The surface that this nanobody covers on its target, an anti-sigma factor antagonist from Pseudonocardiaceae, is made of two helical stretches and their neighboring loops. It mixes small and nonpolar side chains with a few charged ones.

Target sequence: MRSTDPNTLTSQSTPAAQPRPLDSHGMRIDTERRSGDVVVAHVSGEVDLLSAPELRQWVEQHTSAGNGLVIDLDGVGFLGSAGLSVLAELSEKATNDKLAWAVVATKRVVLRPLEATGLVSQMPVHSDVDEAVKAVADTE

Starting nanobody: EVQLVESGGGQVETGGSLRLSCQASGSIRSIDNFAWFRQRPGKEREFVATIFLSVGMTTYGSSVKGRFTISRDNAKSTVYLQMNSLKPEDTAVYYCYAYTVTRDSWGQGTQVTVSS

Predicted structure:
């Protein structure tokens, strides 16, 4: 039995052409699971026409599980109408399905468009994630 | 820059209807959403309705939901507020508003007066 193989040049030294997923479109969602069956989305970057579908998909994946949701927007640098429409749809779904949820937002770049569209008065907005998680968990 | 001109205000009896219009001009392609706000006598300006231009979705303040409808024409240069089943508490100056990333644009306002 021959145990010697020729050396093969591996392609594992792939150029660092993409240190991040391109499908993030300038947005990233980090999922955190908390006590009380609360799932937190830590959203960062830009929520616009190209990235909002990923936020919508995240929401759809986590609203069908029967858990509470917290959407942390304090890492967001731009919130456009496509992202606002996802939040508006979630607000309506939460009312209709009695979903426990909250938003974390403290920065003007997020609060200004929420105020401009009236969404700030249609959703529970908190100033930090721990407070939001407690509020959502207590609604059970 | 975006300029907004409202029209359609006036006086109407309780239970009546009015349709407000807002004509936008200038850099209208920079607008992300249109909204209507109102300022009732002695109160702060409050949200009435918005339309999200990218998806056509609408939202409403709780005091007007079911009675008011925001819409726009296909050219996206004119926004309307259809106000039905008007009540005396709807008496206010109504402002058209356009949101862009860089700044807010406000109309001059149009008076709506609902008499008993």
């Amino acid at each position: 039995m021959r145990s010697t193989d020729p050396n093969t040049l591996t392609s594992q030294s792939t150029p660092a052409a993409q240190p991040r997923p391109l499908d993030s479109h300038g947005m990233r969602i980090d999922t955190e699971r908390r006590s009380g069956d609360v799932v937190v989305a830590h959203v960062s970057g830009e929520v616009d026409l190209l990235s909002a579908p990923e936020l919508r998909q995240w929401v759809e994946q986590h609203t069908s599980a029967g858990n509470g949701l917290v959407i942390d927007l304090d890492g967001v640098g731009f919130l456009g109408s496509a992202g606002l429409s996802v939040l508006a749809e979630l607000s309506e779904k939460a009312t209709n399905d009695k979903l426990a949820w909250a938003v974390v937002a403290t920065k003007r770049v997020v609060l200004r468009p929420l105020e401009a569209t009236g969404l700030v008065s249609q959703m529970p907005v908190h100033s930090d994630v721990d407070e939001a998680v407690k509020a959502v968990a207590d609604t059970e | 820059e975006v300029q907004l001109v409202e029209s359609g205000g006036g006086q109407v009896e309780t239970g009546g209807s009015l349709r407000l219009s807002c004509q936008a001009s200038g850099s209208i392609r920079s607008i992300d959403n249109f909204a209507w706000f109102r300022q009732r006598p002695g109160k702060e300006r409050e949200f009435v309705a918005t339309i999200f231009l990218s998806v056509g979705m609408t939202t409403y303040g709780s005091s007007v939901k079911g009675r008011f409808t925001i819409s726009r024409d296909n050219a996206k240069s004119t926004v309307y507020l259809q106000m039905n089943s008007l009540k005396p508490e709807d008496t206010a100056v109504y402002y058209c508003y356009a949101y862009t990333v860089t700044r807010d644009s406000w109309g001059q306002g149009t008076q709506v007066t609902v008499s008993s």

Residues are numbered sequentially along each chain, not by an antibody scheme. All structures and binding outcomes here come from a computer model, not from measurement.

At the start, the binder's CDR2 lies against the target's L84, S85, A88, E89 and T117. CDR3 meets the target's F78, R112, P113 and A116, while framework residues reach A116, T117, G118 and Q122. Each design changes binder residues in the running best, initially this starting sequence, and is compared with it.

What does M57->K in CDR2 do to the starting design?

Result: The modelled interaction gets much weaker, and the change is dropped. M57 rests against the target's S85, A88 and E89, whereas the lysine version cannot be placed reliably on the target. A positive charge near a glutamate looks attractive, but here it may not make up for losing methionine's nonpolar contact.

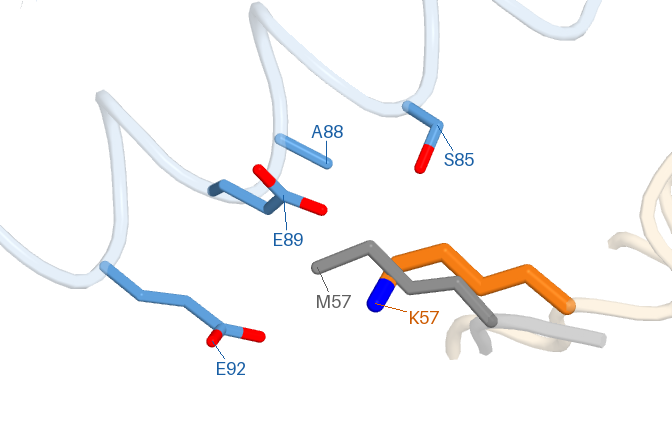
Binder change M57->K near target S85, A88, E89 and E92, with the old side chain gray, the new one orange and target residues blue. Each close-up shows one of several predicted models, with close polar atoms joined by dashes; the text counts only contacts that most of the models share.

How does F52->L, also in CDR2, fare?

Result: This design is expected to be a far stronger binder and becomes the running best. F52 touches the target's L84, S85, A88 and T117; leucine keeps L84 and T117 and trades the others for S81. The binder's N33 gains a hydrogen bond to the target's A116 backbone, while its M57 leaves E89 and its V101 leaves F78. The smaller, still nonpolar side chain probably lets the binder settle more comfortably.

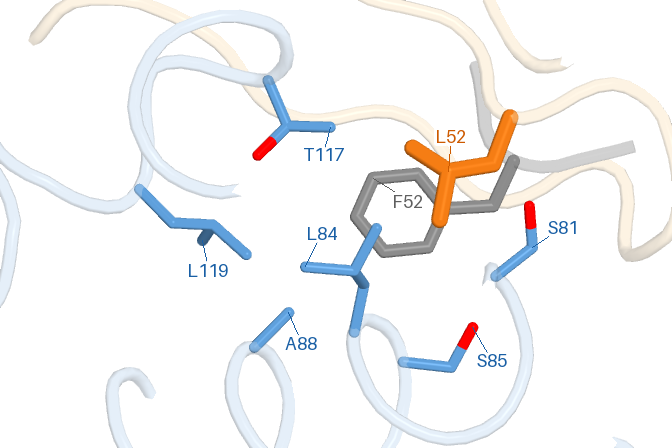
Binder change F52->L with target S81, L84, S85, A88, T117 and L119.

What follows from N33->D/T50->N, in CDR1 and CDR2?

Result: The pair is predicted to diminish binding sharply and is set aside. In the running best, N33 bonds to the target's A116 backbone and T50 sits against T117; the variant has no dependable pose. Aspartate cannot donate a hydrogen bond as asparagine does, and asparagine lacks threonine's methyl group. Either loss could be responsible.

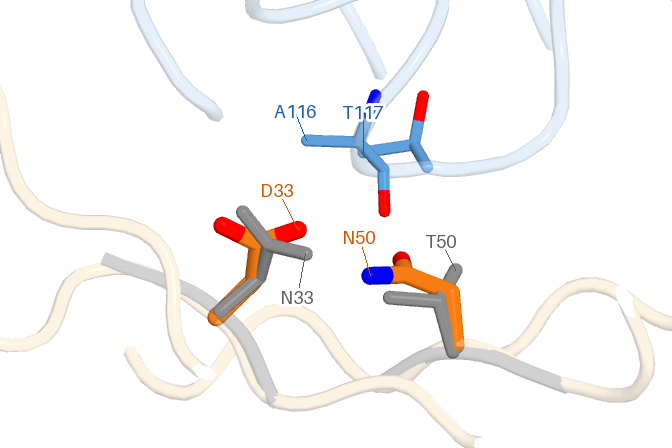
Binder changes N33->D/T50->N, laid onto the earlier design's pose, with target A116 and T117.

What is the effect of L52->N/R103->Y, in CDR2 and CDR3?

Result: These changes are computed to be highly unfavorable and are not kept. L52 fits against the target's S81, L84 and T117, and R103 bonds to R112 through its backbone. The model finds no convincing arrangement for the variant. Since tyrosine retains those backbone atoms, a polar amide replacing leucine is the likelier culprit, though the pair does not isolate it.

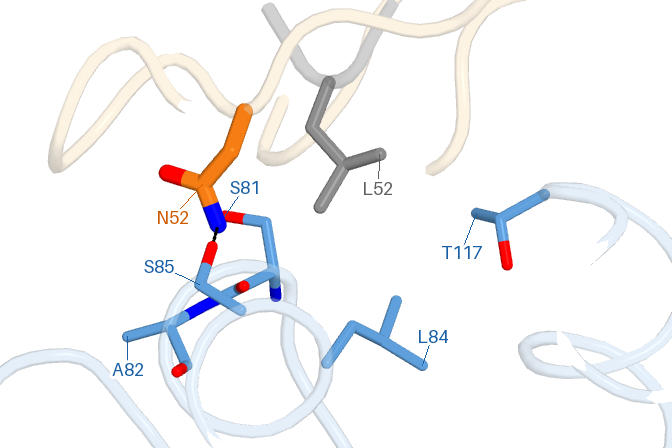
Binder change L52->N with target S81, A82, L84, S85 and T117.

Where does T102->G in CDR3 lead?

Result: The design is far inferior by the score, so T102 stays. Both threonine and glycine only graze the target's R112. However, the binder's T100 and V101 lose their backbone hydrogen bonds to R112, and its T59 loses one to the T117 backbone, while its V55 gains contact with A82. Glycine's flexibility may loosen the loop, suggesting that a residue can matter through the shape it gives its neighbors.

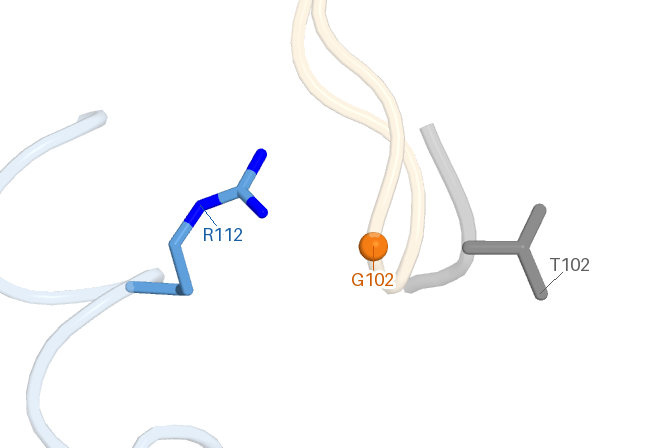
Binder change T102->G beside target R112.

What happens with D104->Q in CDR3?

Result: A much weaker binder is expected, and D104 is retained. The aspartate forms a salt bridge with the target's R112, and with glutamine the model cannot settle on a pose. Glutamine can make hydrogen bonds but is neutral, so the missing negative charge is the probable cause.

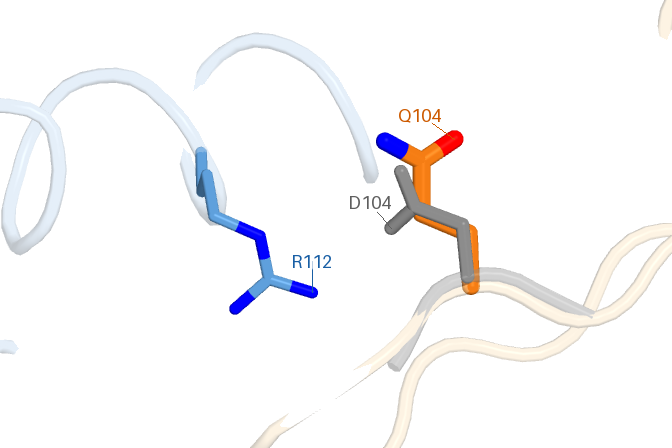
Binder change D104->Q, laid onto the earlier design's pose, beside target R112.

How does D32->L/S54->E/V101->Y, a change in each CDR, compare?

Result: The combination is predicted to boost binding and becomes the running best. D32 and S54 only brush the target's S81; now L32 nestles against S81 and L84, and E54 hydrogen-bonds to S81. V101 bonds to R112 through its backbone, whereas Y101 lies against F78 and P113 and hydrogen-bonds to the L79 backbone. Tyrosine plausibly suits this spot by offering both a ring and a hydroxyl.

Elsewhere, the binder's N33 gains contact with T117 and its Y97 bonds to R112. Its T100 and R103 lose their backbone bonds to R112, and its T59 loses the bond to T117. No single change can be credited from this comparison.

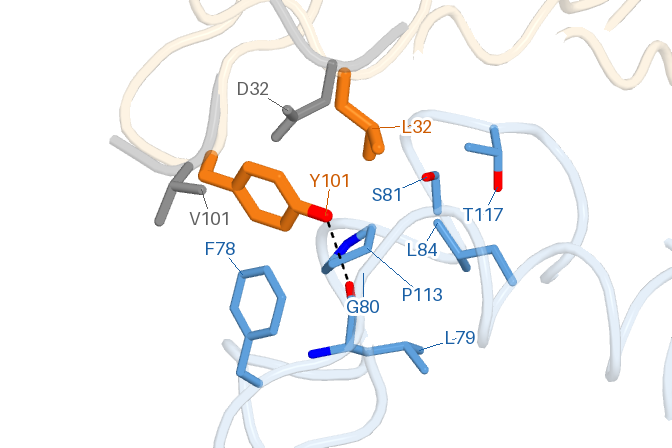
Binder changes V101->Y and D32->L with target F78, L79, G80, S81, L84, P113 and T117.

What comes of L32->H/Y97->L/Y99->R, in CDR1 and CDR3?

Result: The modelled interaction becomes far weaker, and none of these is carried forward. L32 touches the target's S81 and L84, Y97 bonds to R112 and touches A116, and Y99 covers R112, P113 and A116. No reliable complex emerges for the variant. Leucine cannot supply Y97's hydrogen bond, and R99 would bring a positive charge near the target's arginine, but the three effects cannot be separated.

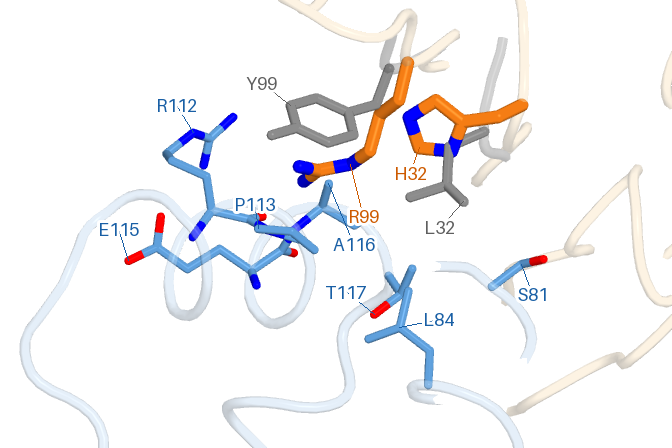
Binder changes L32->H and Y99->R, laid onto the earlier design's pose, with target S81, L84, R112, P113, E115, A116 and T117.

How does L52->S in CDR2 turn out?

Result: Serine is computed to be strongly unfavorable, so leucine remains. L52 leans on the target's S81 and L84, and without it the binder's placement is uncertain. A short, polar side chain probably leaves this space poorly filled. That fits the earlier asparagine design, and this time position 52 changes alone.

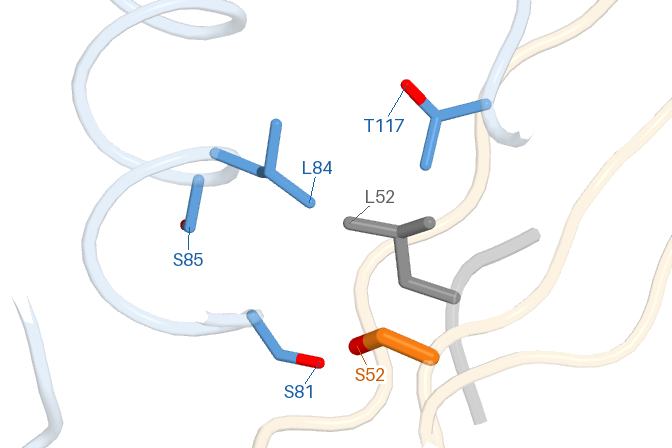
Binder change L52->S with target S81, L84, S85 and T117.

What does L52->I/V55->L/T59->A, all in CDR2, do?

Result: This design is expected to be a weaker binder and is not adopted. Isoleucine keeps the target's S81 but exchanges L84 for T117. Position 55 shifts from S81 to A82, and position 59, already marginal, still skims L119 and Q122 but no longer A88. Isoleucine's different branching may suit L84 less well, although the other changes could contribute.

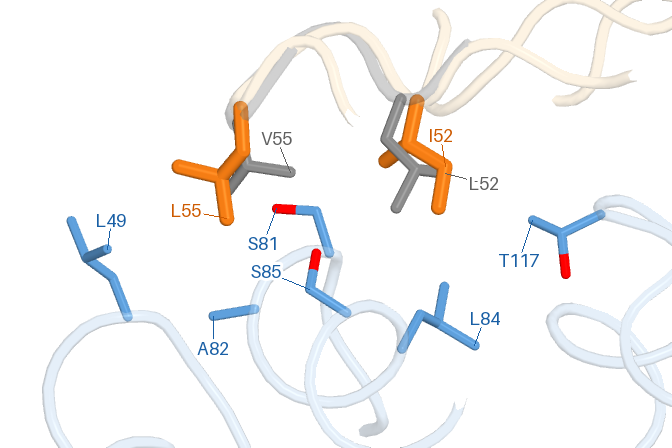
Binder changes L52->I and V55->L with target L49, S81, A82, L84, S85 and T117.

What is the outcome of N33->E in CDR1?

Result: Glutamate is predicted to diminish binding greatly, and N33 stays. Asparagine hydrogen-bonds to the target's A116 backbone and touches T117, while the glutamate version lacks a trustworthy pose. Like aspartate earlier, glutamate brings a negative charge and no donor, which would be a poor match for a backbone carbonyl.

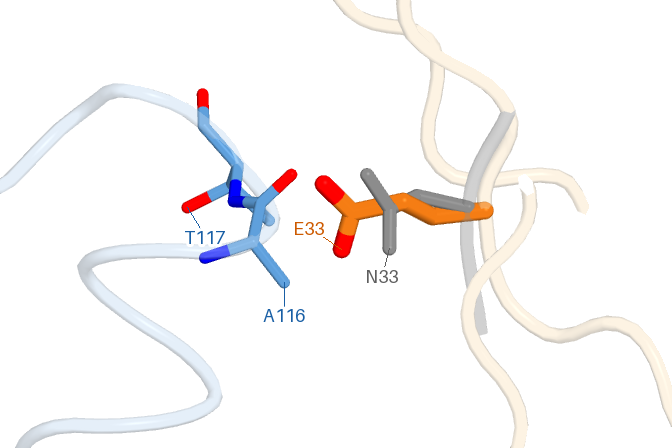
Binder change N33->E, laid onto the earlier design's pose, with target A116 and T117.

How does M57->F/Y99->F, in CDR2 and CDR3, perform?

Result: The modelled interaction is about unchanged, and the running best stands. F57 keeps methionine's contacts with the target's S85 and A88 and adds E89. F99 covers R112, P113 and A116 just as tyrosine does. Unless the changes offset each other, the ring at 99 matters more than its hydroxyl.

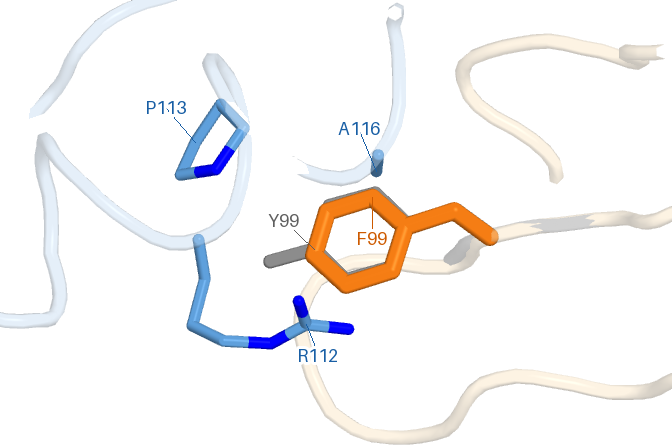
Binder change Y99->F with target R112, P113 and A116.

What about L32->N in CDR1?

Result: The change is computed to be roughly neutral, and L32 is kept. Leucine sits snugly against the target's S81 and L84, whereas asparagine only glances off these and T117. The binder's L52 also loses S81. These losses cost little, which suggests that L32 is not the main source of the earlier three-change gain.

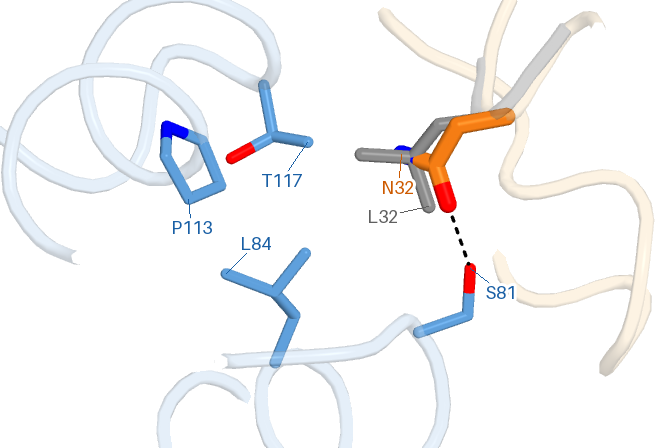
Binder change L32->N with target S81, L84, P113 and T117.

What results from F34->I/M57->K, in CDR1 and CDR2?

Result: The design is superior by the score and becomes the running best. Neither phenylalanine nor isoleucine at 34 touches the target consistently. K57 preserves methionine's contacts with the target's S85 and A88 and adds a salt bridge to E92, while the binder's L52 gains S85.

The same lysine is strongly unfavorable in the starting design's prediction, so context matters. The intervening changes may position it to reach E92, or I34 may help indirectly; this pair cannot tell the two apart.

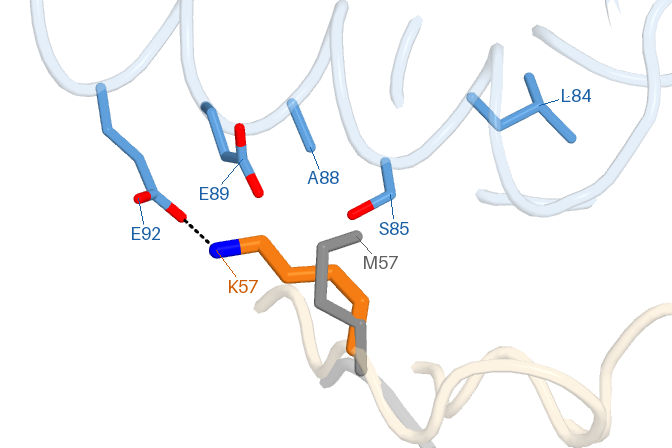
Binder change M57->K with target L84, S85, A88, E89 and E92.

How does Y101->I in CDR3 fare?

Result: The modelled interaction gets much weaker, and Y101 is retained. Tyrosine touches the target's F78, L79 and P113 and bonds to the L79 backbone; of these, isoleucine keeps only F78. Backbone bonds from the binder's 100 and 101 to R112 return, but its L32 loses S81 and L84 and its N33 loses T117. Tyrosine's reach and hydroxyl seem to help seat the whole binder.

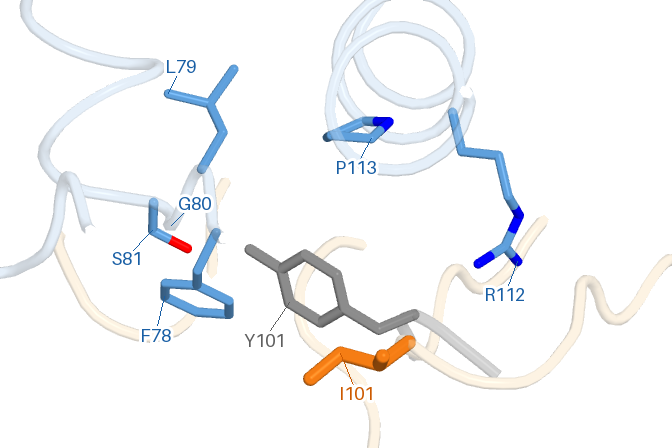
Binder change Y101->I with target F78, L79, G80, S81, R112 and P113.

The best design overall carries D32->L/F34->I/F52->L/S54->E/M57->K/V101->Y. It is expected to be a far stronger binder than the start, and its interface is modelled with confidence.

Final nanobody: EVQLVESGGGQVETGGSLRLSCQASGSIRSILNIAWFRQRPGKEREFVATILLEVGKTTYGSSVKGRFTISRDNAKSTVYLQMNSLKPEDTAVYYCYAYTYTRDSWGQGTQVTVSS

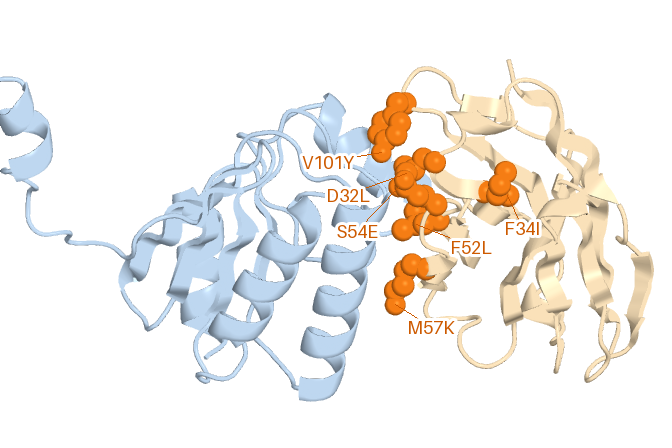
The whole final complex, with the target pale blue, the binder pale orange and the side chains that differ from the start as orange spheres.

Against this target, the predictions favor a medium-sized nonpolar side chain at binder position 52, with leucine fitting the target's S81, L84 and S85. They favor tyrosine at 101 for F78, L79 and P113, asparagine at 33 for the A116 backbone, and a negative charge at 104 for R112. Binder Y97 and an aromatic ring at 99 complete the cover of R112 and A116, while F47, T50 and Y60 keep their starting contacts with T117, G118 and Q122. Binder E54 bonding to S81 and K57 pairing with E92 belong to favorable combinations, though lysine's value depends on context. Position 32 accepts leucine or asparagine.

The predictions argue against phenylalanine or a small polar residue at 52, an acid at 33, isoleucine at 101, glycine at 102 and neutralizing the charge at 104.